User: The target is a GNAT family N-acetyltransferase.

Target sequence: MTAFREARSGDLEAVLRLYRQLQPGDPVVSDGADRAVFERILSSTGLHLFVLEMDGVVVATTYLNVIPNITRSASSYAVIENVVVDEALRGTGLGKRIMEGTLRAAWGVGCYKAMLMTGSSRPATHAFYRACGFEAGVKTAYLARPS

Starting minibinder: MDALSASQREAVIDAIQEGLNEGDLKGVREFLDEMGKDSFSNISEAVLDTYEEIREAYEAGDDETMKSLLRRFIELLR

Structure prediction before any mutation:
Amino acid sequence: MTAFREARSGDLEAVLRLYRQLQPGDPVVSDGADRAVFERILSSTGLHLFVLEMDGVVVATTYLNVIPNITRSASSYAVIENVVVDEALRGTGLGKRIMEGTLRAAWGVGCYKAMLMTGSSRPATHAFYRACGFEAGVKTAYLARPS
Amino acid sequence: MDALSASQREAVIDAIQEGLNEGDLKGVREFLDEMGKDSFSNISEAVLDTYEEIREAYEAGDDETMKSLLRRFIELLR
Repeated sequence: MTAFREARSGDLEAVLRLYRQLQPGDPVVSDGADRAVFERILSSTGLHLFVLEMDGVVVATTYLNVIPNITRSASSYAVIENVVVDEALRGTGLGKRIMEGTLRAAWGVGCYKAMLMTGSSRPATHAFYRACGFEAGVKTAYLARPS
Repeated sequence: MDALSASQREAVIDAIQEGLNEGDLKGVREFLDEMGKDSFSNISEAVLDTYEEIREAYEAGDDETMKSLLRRFIELLR
């Protein structure tokens, strides 16, 4: 049985396991800062860390950021980050399932759009997002970093 | 799992056609694996059967059968 839900306090290790697949070069955090940020996300009204749980195992995750907005009749918009499906479970539609749930949640709280960015050059990744209903090339992204 | 909308079906068709045009059967298989068979299960039995036959043809290294099945898959999605 597969269930779409908000992450809970007990899910941190499972979420970190998936994030290591997404960003294998990320430094390991050992001072509890990741736990503190995780709990802050779970307690924040506009931040939604979603998971798919299959037979008691967290197998996919997304991070929905609902951003208050004054324009567009005071409608929020959303940014989706950290999309990952357990690499061992490809070919079963889990990515489509969690993206559908994530977008439904965004629409359910009144977002007039949802956006994501990907650094992936894999044609399959881009085709997947288009098949989920995203349109590429609508805007140009600009990125700045400190100093 | 929600059924694919008309625009989502068109995006799937476009991805497969691009791979066929470029001879990138591995890329097409990767795309279909990312979608998963459940994305197609509510369209028709023929679509789901063809999805599985495409996987089998790829695993067998039978490129000509795979191309033929991909063209049929496109027609079934229209």

All effects on binding are estimated from modelled structures, and neither the structures nor the effects have been tested experimentally.

Is complex formation favoured or disfavoured by A15H, in the binder's first helix?

Reply: The starting design has no reliable placement on the target, so A15 has no known partners. Formation is predicted to be essentially unaffected. The binder's position stays uncertain with H15, and the starting sequence remains the working design.

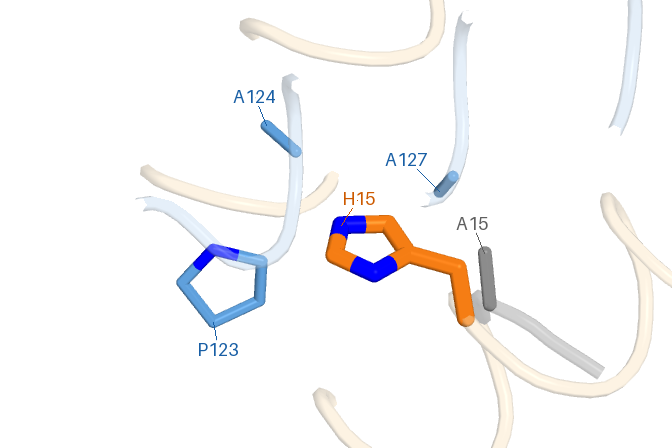
A15H is shown near target P123, A124 and A127, with the old side chain gray, the new one orange and target residues blue. These views use one predicted model apiece and draw its polar contacts as dashes; the description keeps to bonds found in a majority of the models.

User: I only have budget for variants that improve binding. Do the loop mutations D2K and S39W qualify together?

Reply: Neither D2 nor S39 has contacts that can be assigned. The pair doesn't qualify; predicted binding goes down. The variant also lacks a dependable pose, so contacts cannot explain the decline.

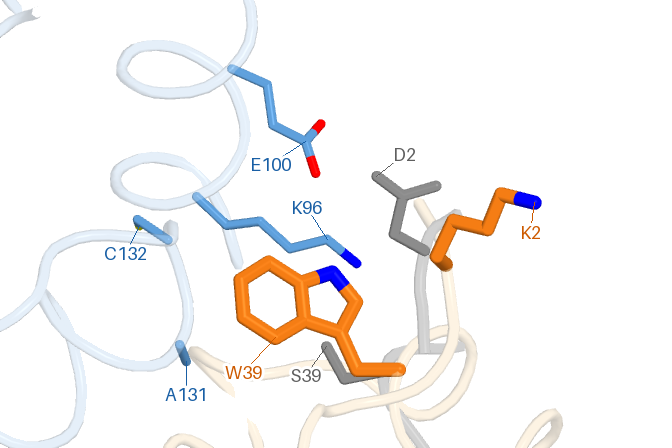
S39W and D2K are shown near target K96, E100, A131 and C132, with the old binder laid onto the new pose.

User: Before I put G36S on the order sheet, does it hurt binding?

Reply: Binder G36 lies in a loop, with no established partners. Yes, predicted binding suffers, and the mutation is dropped. The docking remains unresolved, though the loop may need a backbone shape that glycine adopts more easily than serine.

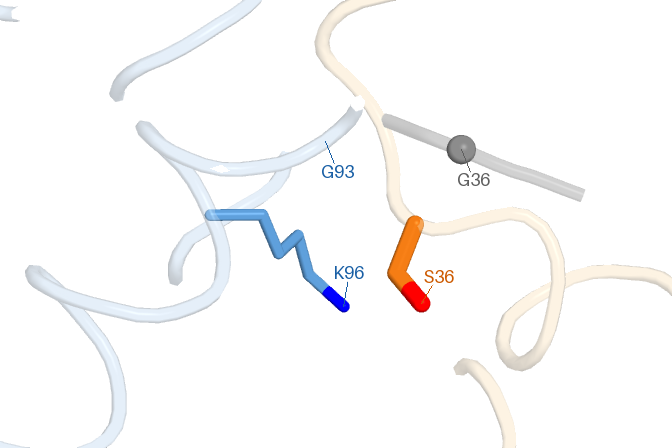
G36S is shown near target G93 and K96, with the old binder laid onto the new pose.

User: Is G27S tolerated without loss of affinity?

Reply: Binder G27 sits in helix 2, its contacts unknown. Yes, and predicted affinity even improves greatly. The binder now takes a defined position, with S27 against target P123. Serine may steady the helix while adding a little surface for the proline ring to meet. G27S enters the working design.

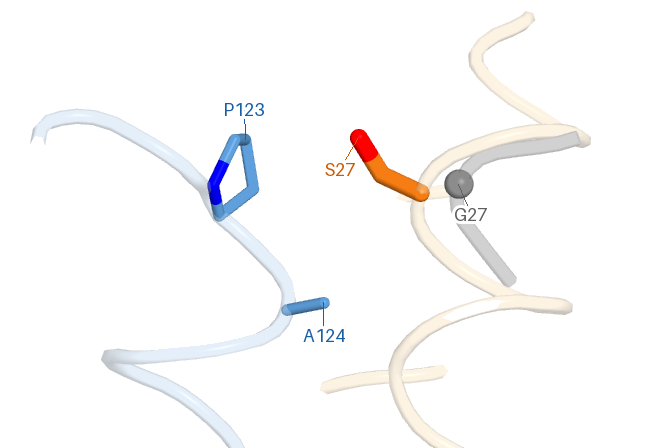
G27S is shown beside target P123 and A124.

User: Can you tell me whether F31L with D38E damages the interface?

Reply: Binder F31, in helix 2, nestles among target A124, A127, F128 and A131, while loop residue D38 just grazes target T92. Yes, binding is expected to suffer badly. No convincing pose remains. Disturbed hydrophobic packing is plausible, but this trial cannot separate the two mutations, and neither is kept.

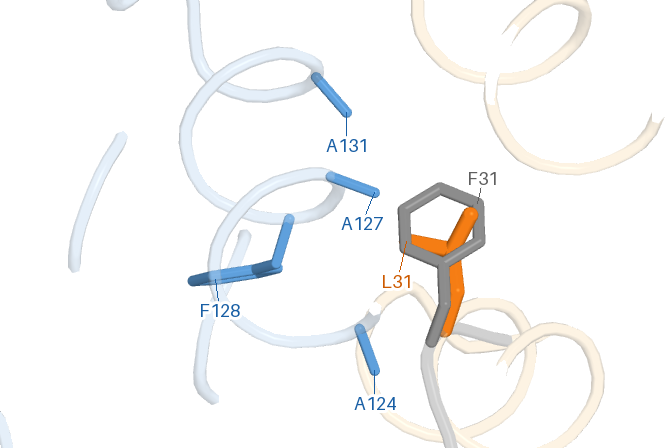
F31L is shown with target A124, A127, F128 and A131.

User: Rate F31L alone as positive, negative or null for affinity.

Reply: This removes the same aromatic ring from target A124, A127, F128 and A131. The prediction is strongly negative. The binder again has no settled placement, so F31L suffices to do the harm. In this working design, the smaller leucine may leave too little hydrophobic contact to anchor the binder.

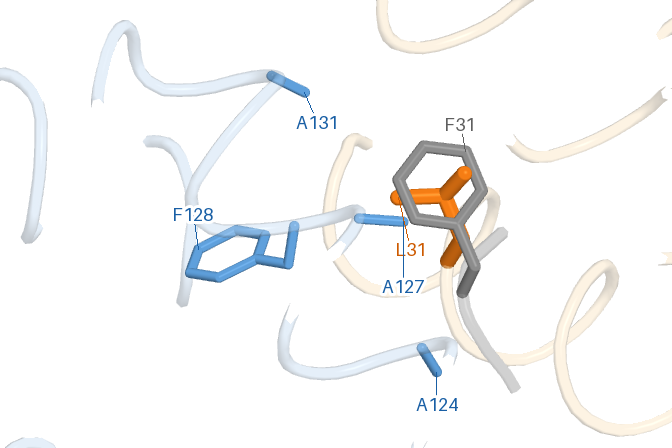
F31L alone is shown against target A124, A127, F128 and A131.

User: Is complex formation favoured or disfavoured by Q8Y with D33M?

Reply: Binder Q8, in helix 1, hydrogen-bonds to the backbone of target A131, and binder D33, in helix 2, shares a backbone hydrogen bond with target G91. Formation is predicted to be heavily disfavoured. The new contacts cannot be located with confidence. Either mutation could disturb a bond that aligns the binder, and both are discarded.

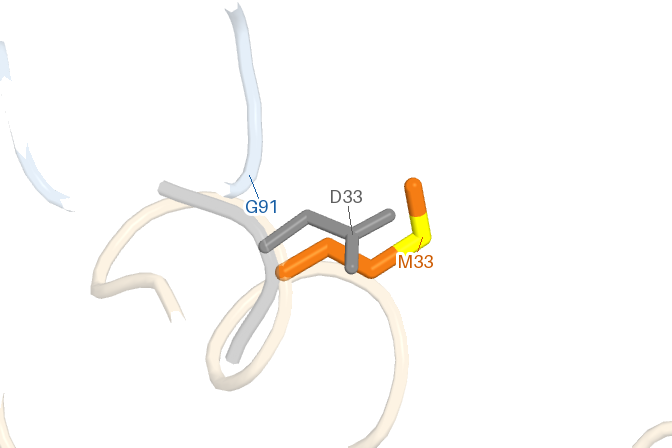
D33M is shown beside target G91.

User: Does Q8Y by itself qualify for my improvements-only budget?

Reply: It replaces the amide that bonds to target A131. It doesn't qualify; computed binding drops sharply. Y8 rests against target K96 instead. Binder M1 loses target K96 and R97, and binder D2 loses its backbone hydrogen bond to target E100. The bulky ring probably cannot reproduce glutamine's bond and displaces the binder's N-terminus.

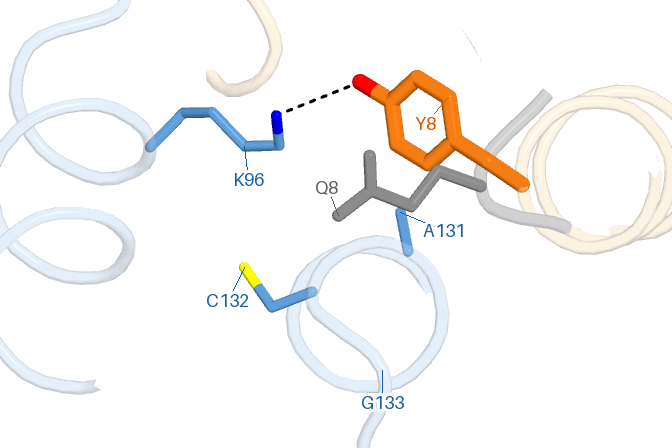
Q8Y is shown with target K96, A131, C132 and G133.

User: Before I order L4A with E30Y, does that pair hurt binding?

Reply: Binder loop residue L4 only brushes target K96, whereas E30, in helix 2, forms a salt bridge with target R122. Yes, modelled binding suffers severely, so the working design stands. No clear docking survives. Losing the charge pair is a reasonable suspect, although neither mutation is isolated.

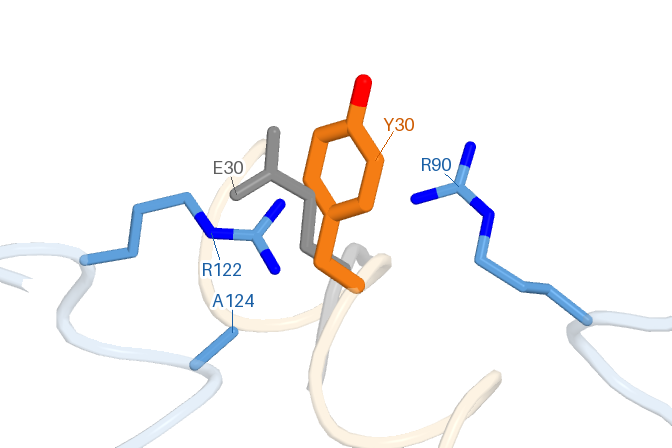
E30Y is shown with target R90, R122 and A124.

User: Is D2R with A11M tolerated without loss of affinity?

Reply: Binder D2 forms a salt bridge with target R104 and a backbone hydrogen bond to target E100, despite their like charges. Binder A11, in helix 1, lies against target R130. No, much of the predicted affinity is lost. The pose becomes uncertain, and the pair is dropped. Arginine might repel target R104, or methionine might crowd a space suited to alanine.

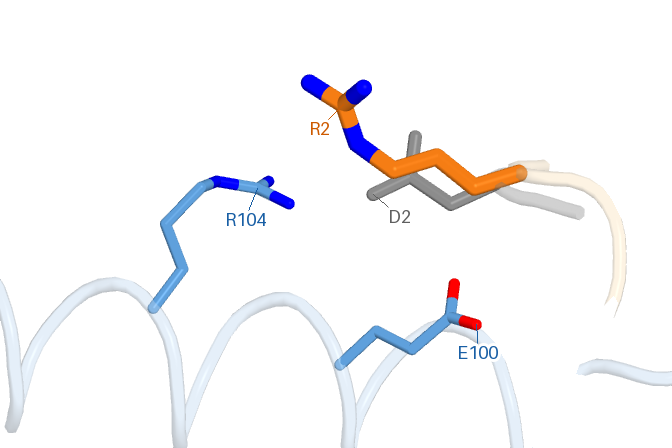
D2R is shown near target E100 and R104.

User: Does D14E damage the interface?

Reply: Binder D14, in helix 1, has no consistent partner on the target. No, binding is expected to hold. E14 finds no lasting partner either, which may be why the extra length makes little difference. The working design keeps D14.

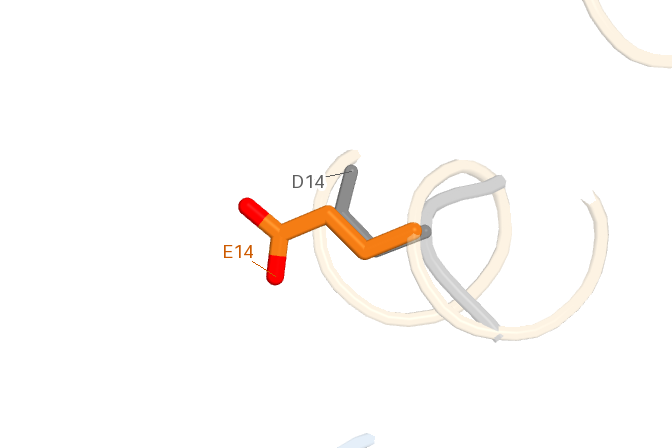
D14E is shown with no target residue close enough to be drawn.

User: Rate M1S with E34L as positive, negative or null for affinity.

Reply: M1, at the binder's N-terminus, leans on target K96 and R97, and E34, in helix 2, meets target F128. Positive, according to the prediction. S1 hydrogen-bonds to target E100, while L34 touches both target A124 and F128. Leucine plausibly suits that nonpolar patch better than a carboxylate, but either mutation could supply the gain. Both join the working design.

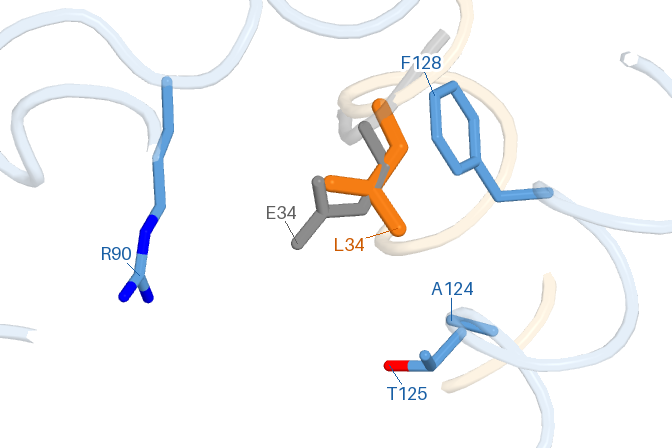
E34L is shown with target R90, A124, T125 and F128.

User: Is complex formation favoured or disfavoured by Q8M with F31Y?

Reply: Binder Q8 still bonds to the backbone of target A131, and F31 covers target A124, A127, F128 and A131. Formation is strongly disfavoured in the prediction. No trustworthy pose emerges, and neither mutation is kept. Methionine lacks glutamine's hydrogen-bond donor, and tyrosine brings a hydroxyl to a nonpolar surface; either could be responsible.

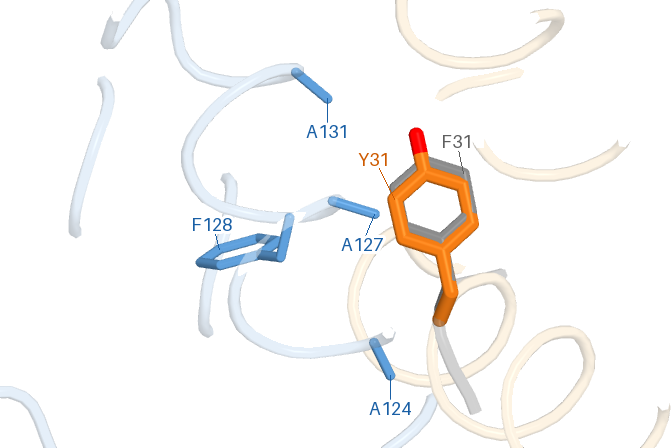
F31Y is shown with target A124, A127, F128 and A131.

User: If I pay only for better binding, does A15H with F31L qualify?

Reply: Binder A15 makes only glancing contact with target A127, beside the patch that F31 covers. The pair qualifies; predicted binding rises greatly. H15 spreads over target P123, A124 and A127, while L31 retains target A127 and F128. Binder Q8 gains packing against target A131 and G133, and binder D14 gains a salt bridge to target R130. Meanwhile, binder S27 leaves target P123, and binder L34 leaves target A124.

Separately, in earlier designs, A15H is predicted to be neutral and F31L very harmful. Histidine may cover surface that leucine vacates, although the mutations already adopted could also matter. Both are carried forward.

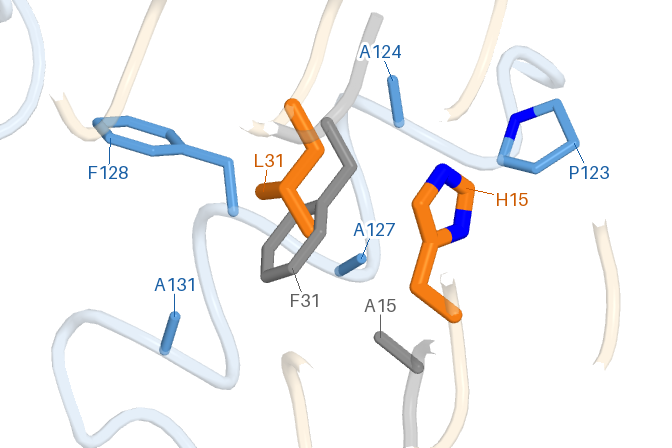
F31L and A15H are shown with target P123, A124, A127, F128 and A131.

User: Before I order D14E on this working design, does it hurt binding?

Reply: Binder D14 now pairs with target R130. No, the mutation is predicted to be essentially neutral. E14 preserves the salt bridge, though binder A11 loses contact with target A131. Either acid seems able to reach the flexible arginine, and D14 stays.

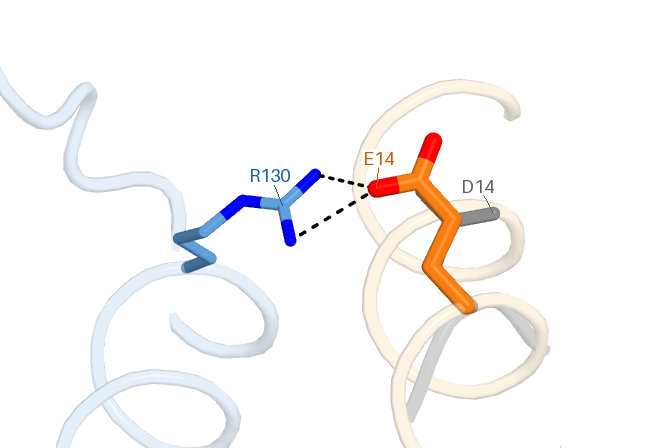
D14E is shown beside target R130.

User: Is D14E with Q17E tolerated without loss of affinity?

Reply: Binder D14 bridges to target R130, while Q17, also in helix 1, makes no persistent target contact. Yes, it is tolerated, with computed affinity about unchanged. E14 keeps the bridge, and binder A11 again loses target A131. E17 engages nothing steadily, so its charge probably adds little. Neither mutation is adopted.

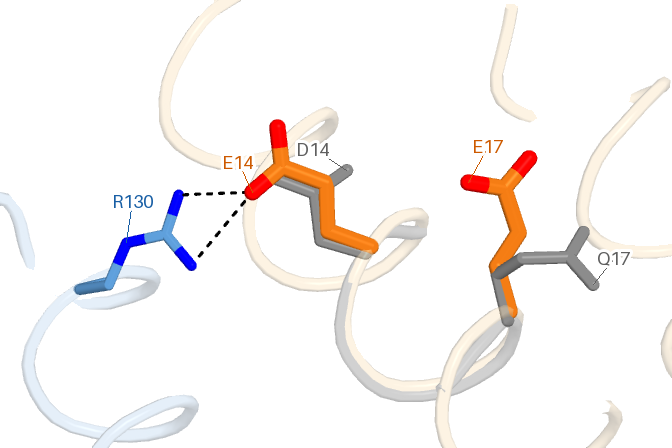
D14E and Q17E are shown with target R130.

User: Would D14E with D38E damage the interface?

Reply: Binder D14 has its bridge to target R130, and D38 now lacks a regular partner. No, predicted binding holds. The bridge persists, binder A11 slips off target A131, and E38 gains no stable contact. Both swaps preserve charge, which likely explains the flat result. The working design is unchanged.

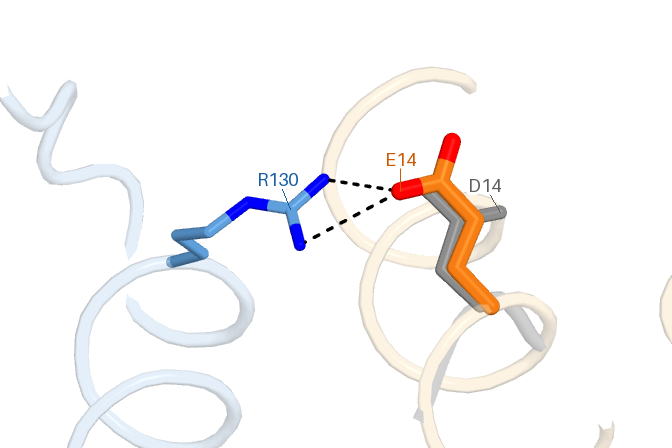
The D14E mutation of this pair is shown beside target R130.

User: Rate S39D as positive, negative or null for affinity.

Reply: Binder S39, in a loop, lightly touches target K96. Strongly negative, by the prediction. D39 packs against target K96 and forms a salt bridge with it, but also approaches the negative target E100. Binder D33 and M35 gain backbone hydrogen bonds with target G91 and G93, respectively. However, binder D2 loses its packing and hydrogen bond with target E100, and binder Q8 loses target G133. Repulsion and a shifted fit may outweigh the new bonds, so S39 stays.

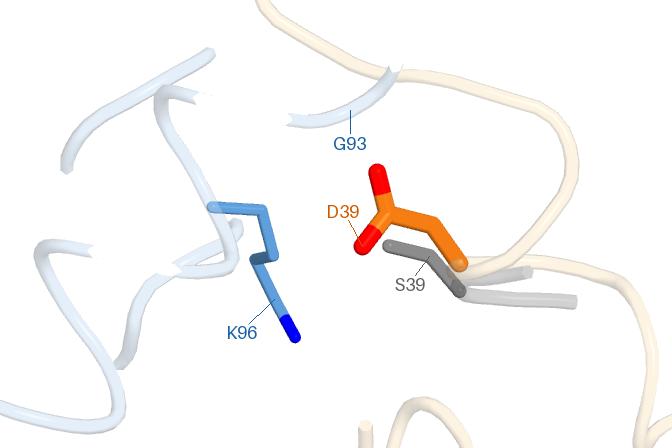
S39D is shown near target G93 and K96.

User: Which design is best overall, and what does this target want from a binder?

Reply: The best carries M1S, A15H, G27S, F31L and E34L. It has a confidently modelled interface and is predicted to bind far better than the start.

Final sequence: SDALSASQREAVIDHIQEGLNEGDLKSVRELLDLMGKDSFSNISEAVLDTYEEIREAYEAGDDETMKSLLRRFIELLR

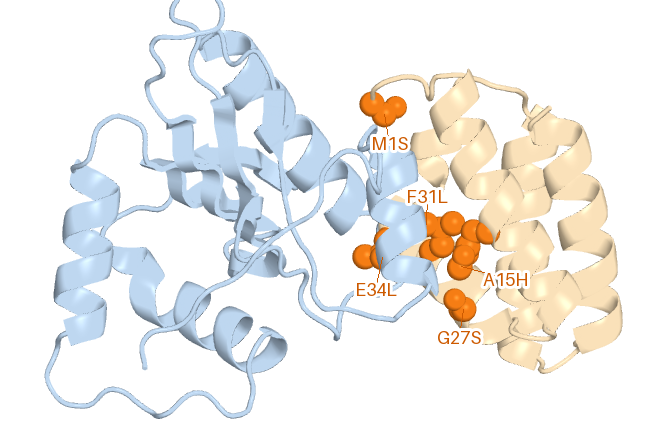
The whole final complex is shown with the target pale blue, the binder pale orange and side chains that differ from the start as orange spheres.

The predictions favour covering the target's nonpolar helix face, from P123 to A131, with binder H15 and the hydrophobic L31, L34 and M35, with the small A11 alongside. These choices appear interdependent, since leucine at binder position 31 is favoured only in the design that also has H15, L34 and S1. Serine is preferred to glycine at binder position 27, although its direct contact does not persist.

Around that patch, the models favour acids facing target arginines: binder D2 with R104, E30 with R122, and either aspartate or glutamate at position 14 with R130. Hydrogen bonds complete the interface. Binder Q8 and R55 reach the backbone of target A131 and G91, respectively, while binder D33 and L34 pair backbone to backbone with target G93 and K96.

The predictions argue against tyrosine at binder position 8, serine at 36 and aspartate at 39, near target E100. Reversing the charge of binder D2 or removing that of E30 also looks risky, though that evidence comes only from paired mutations.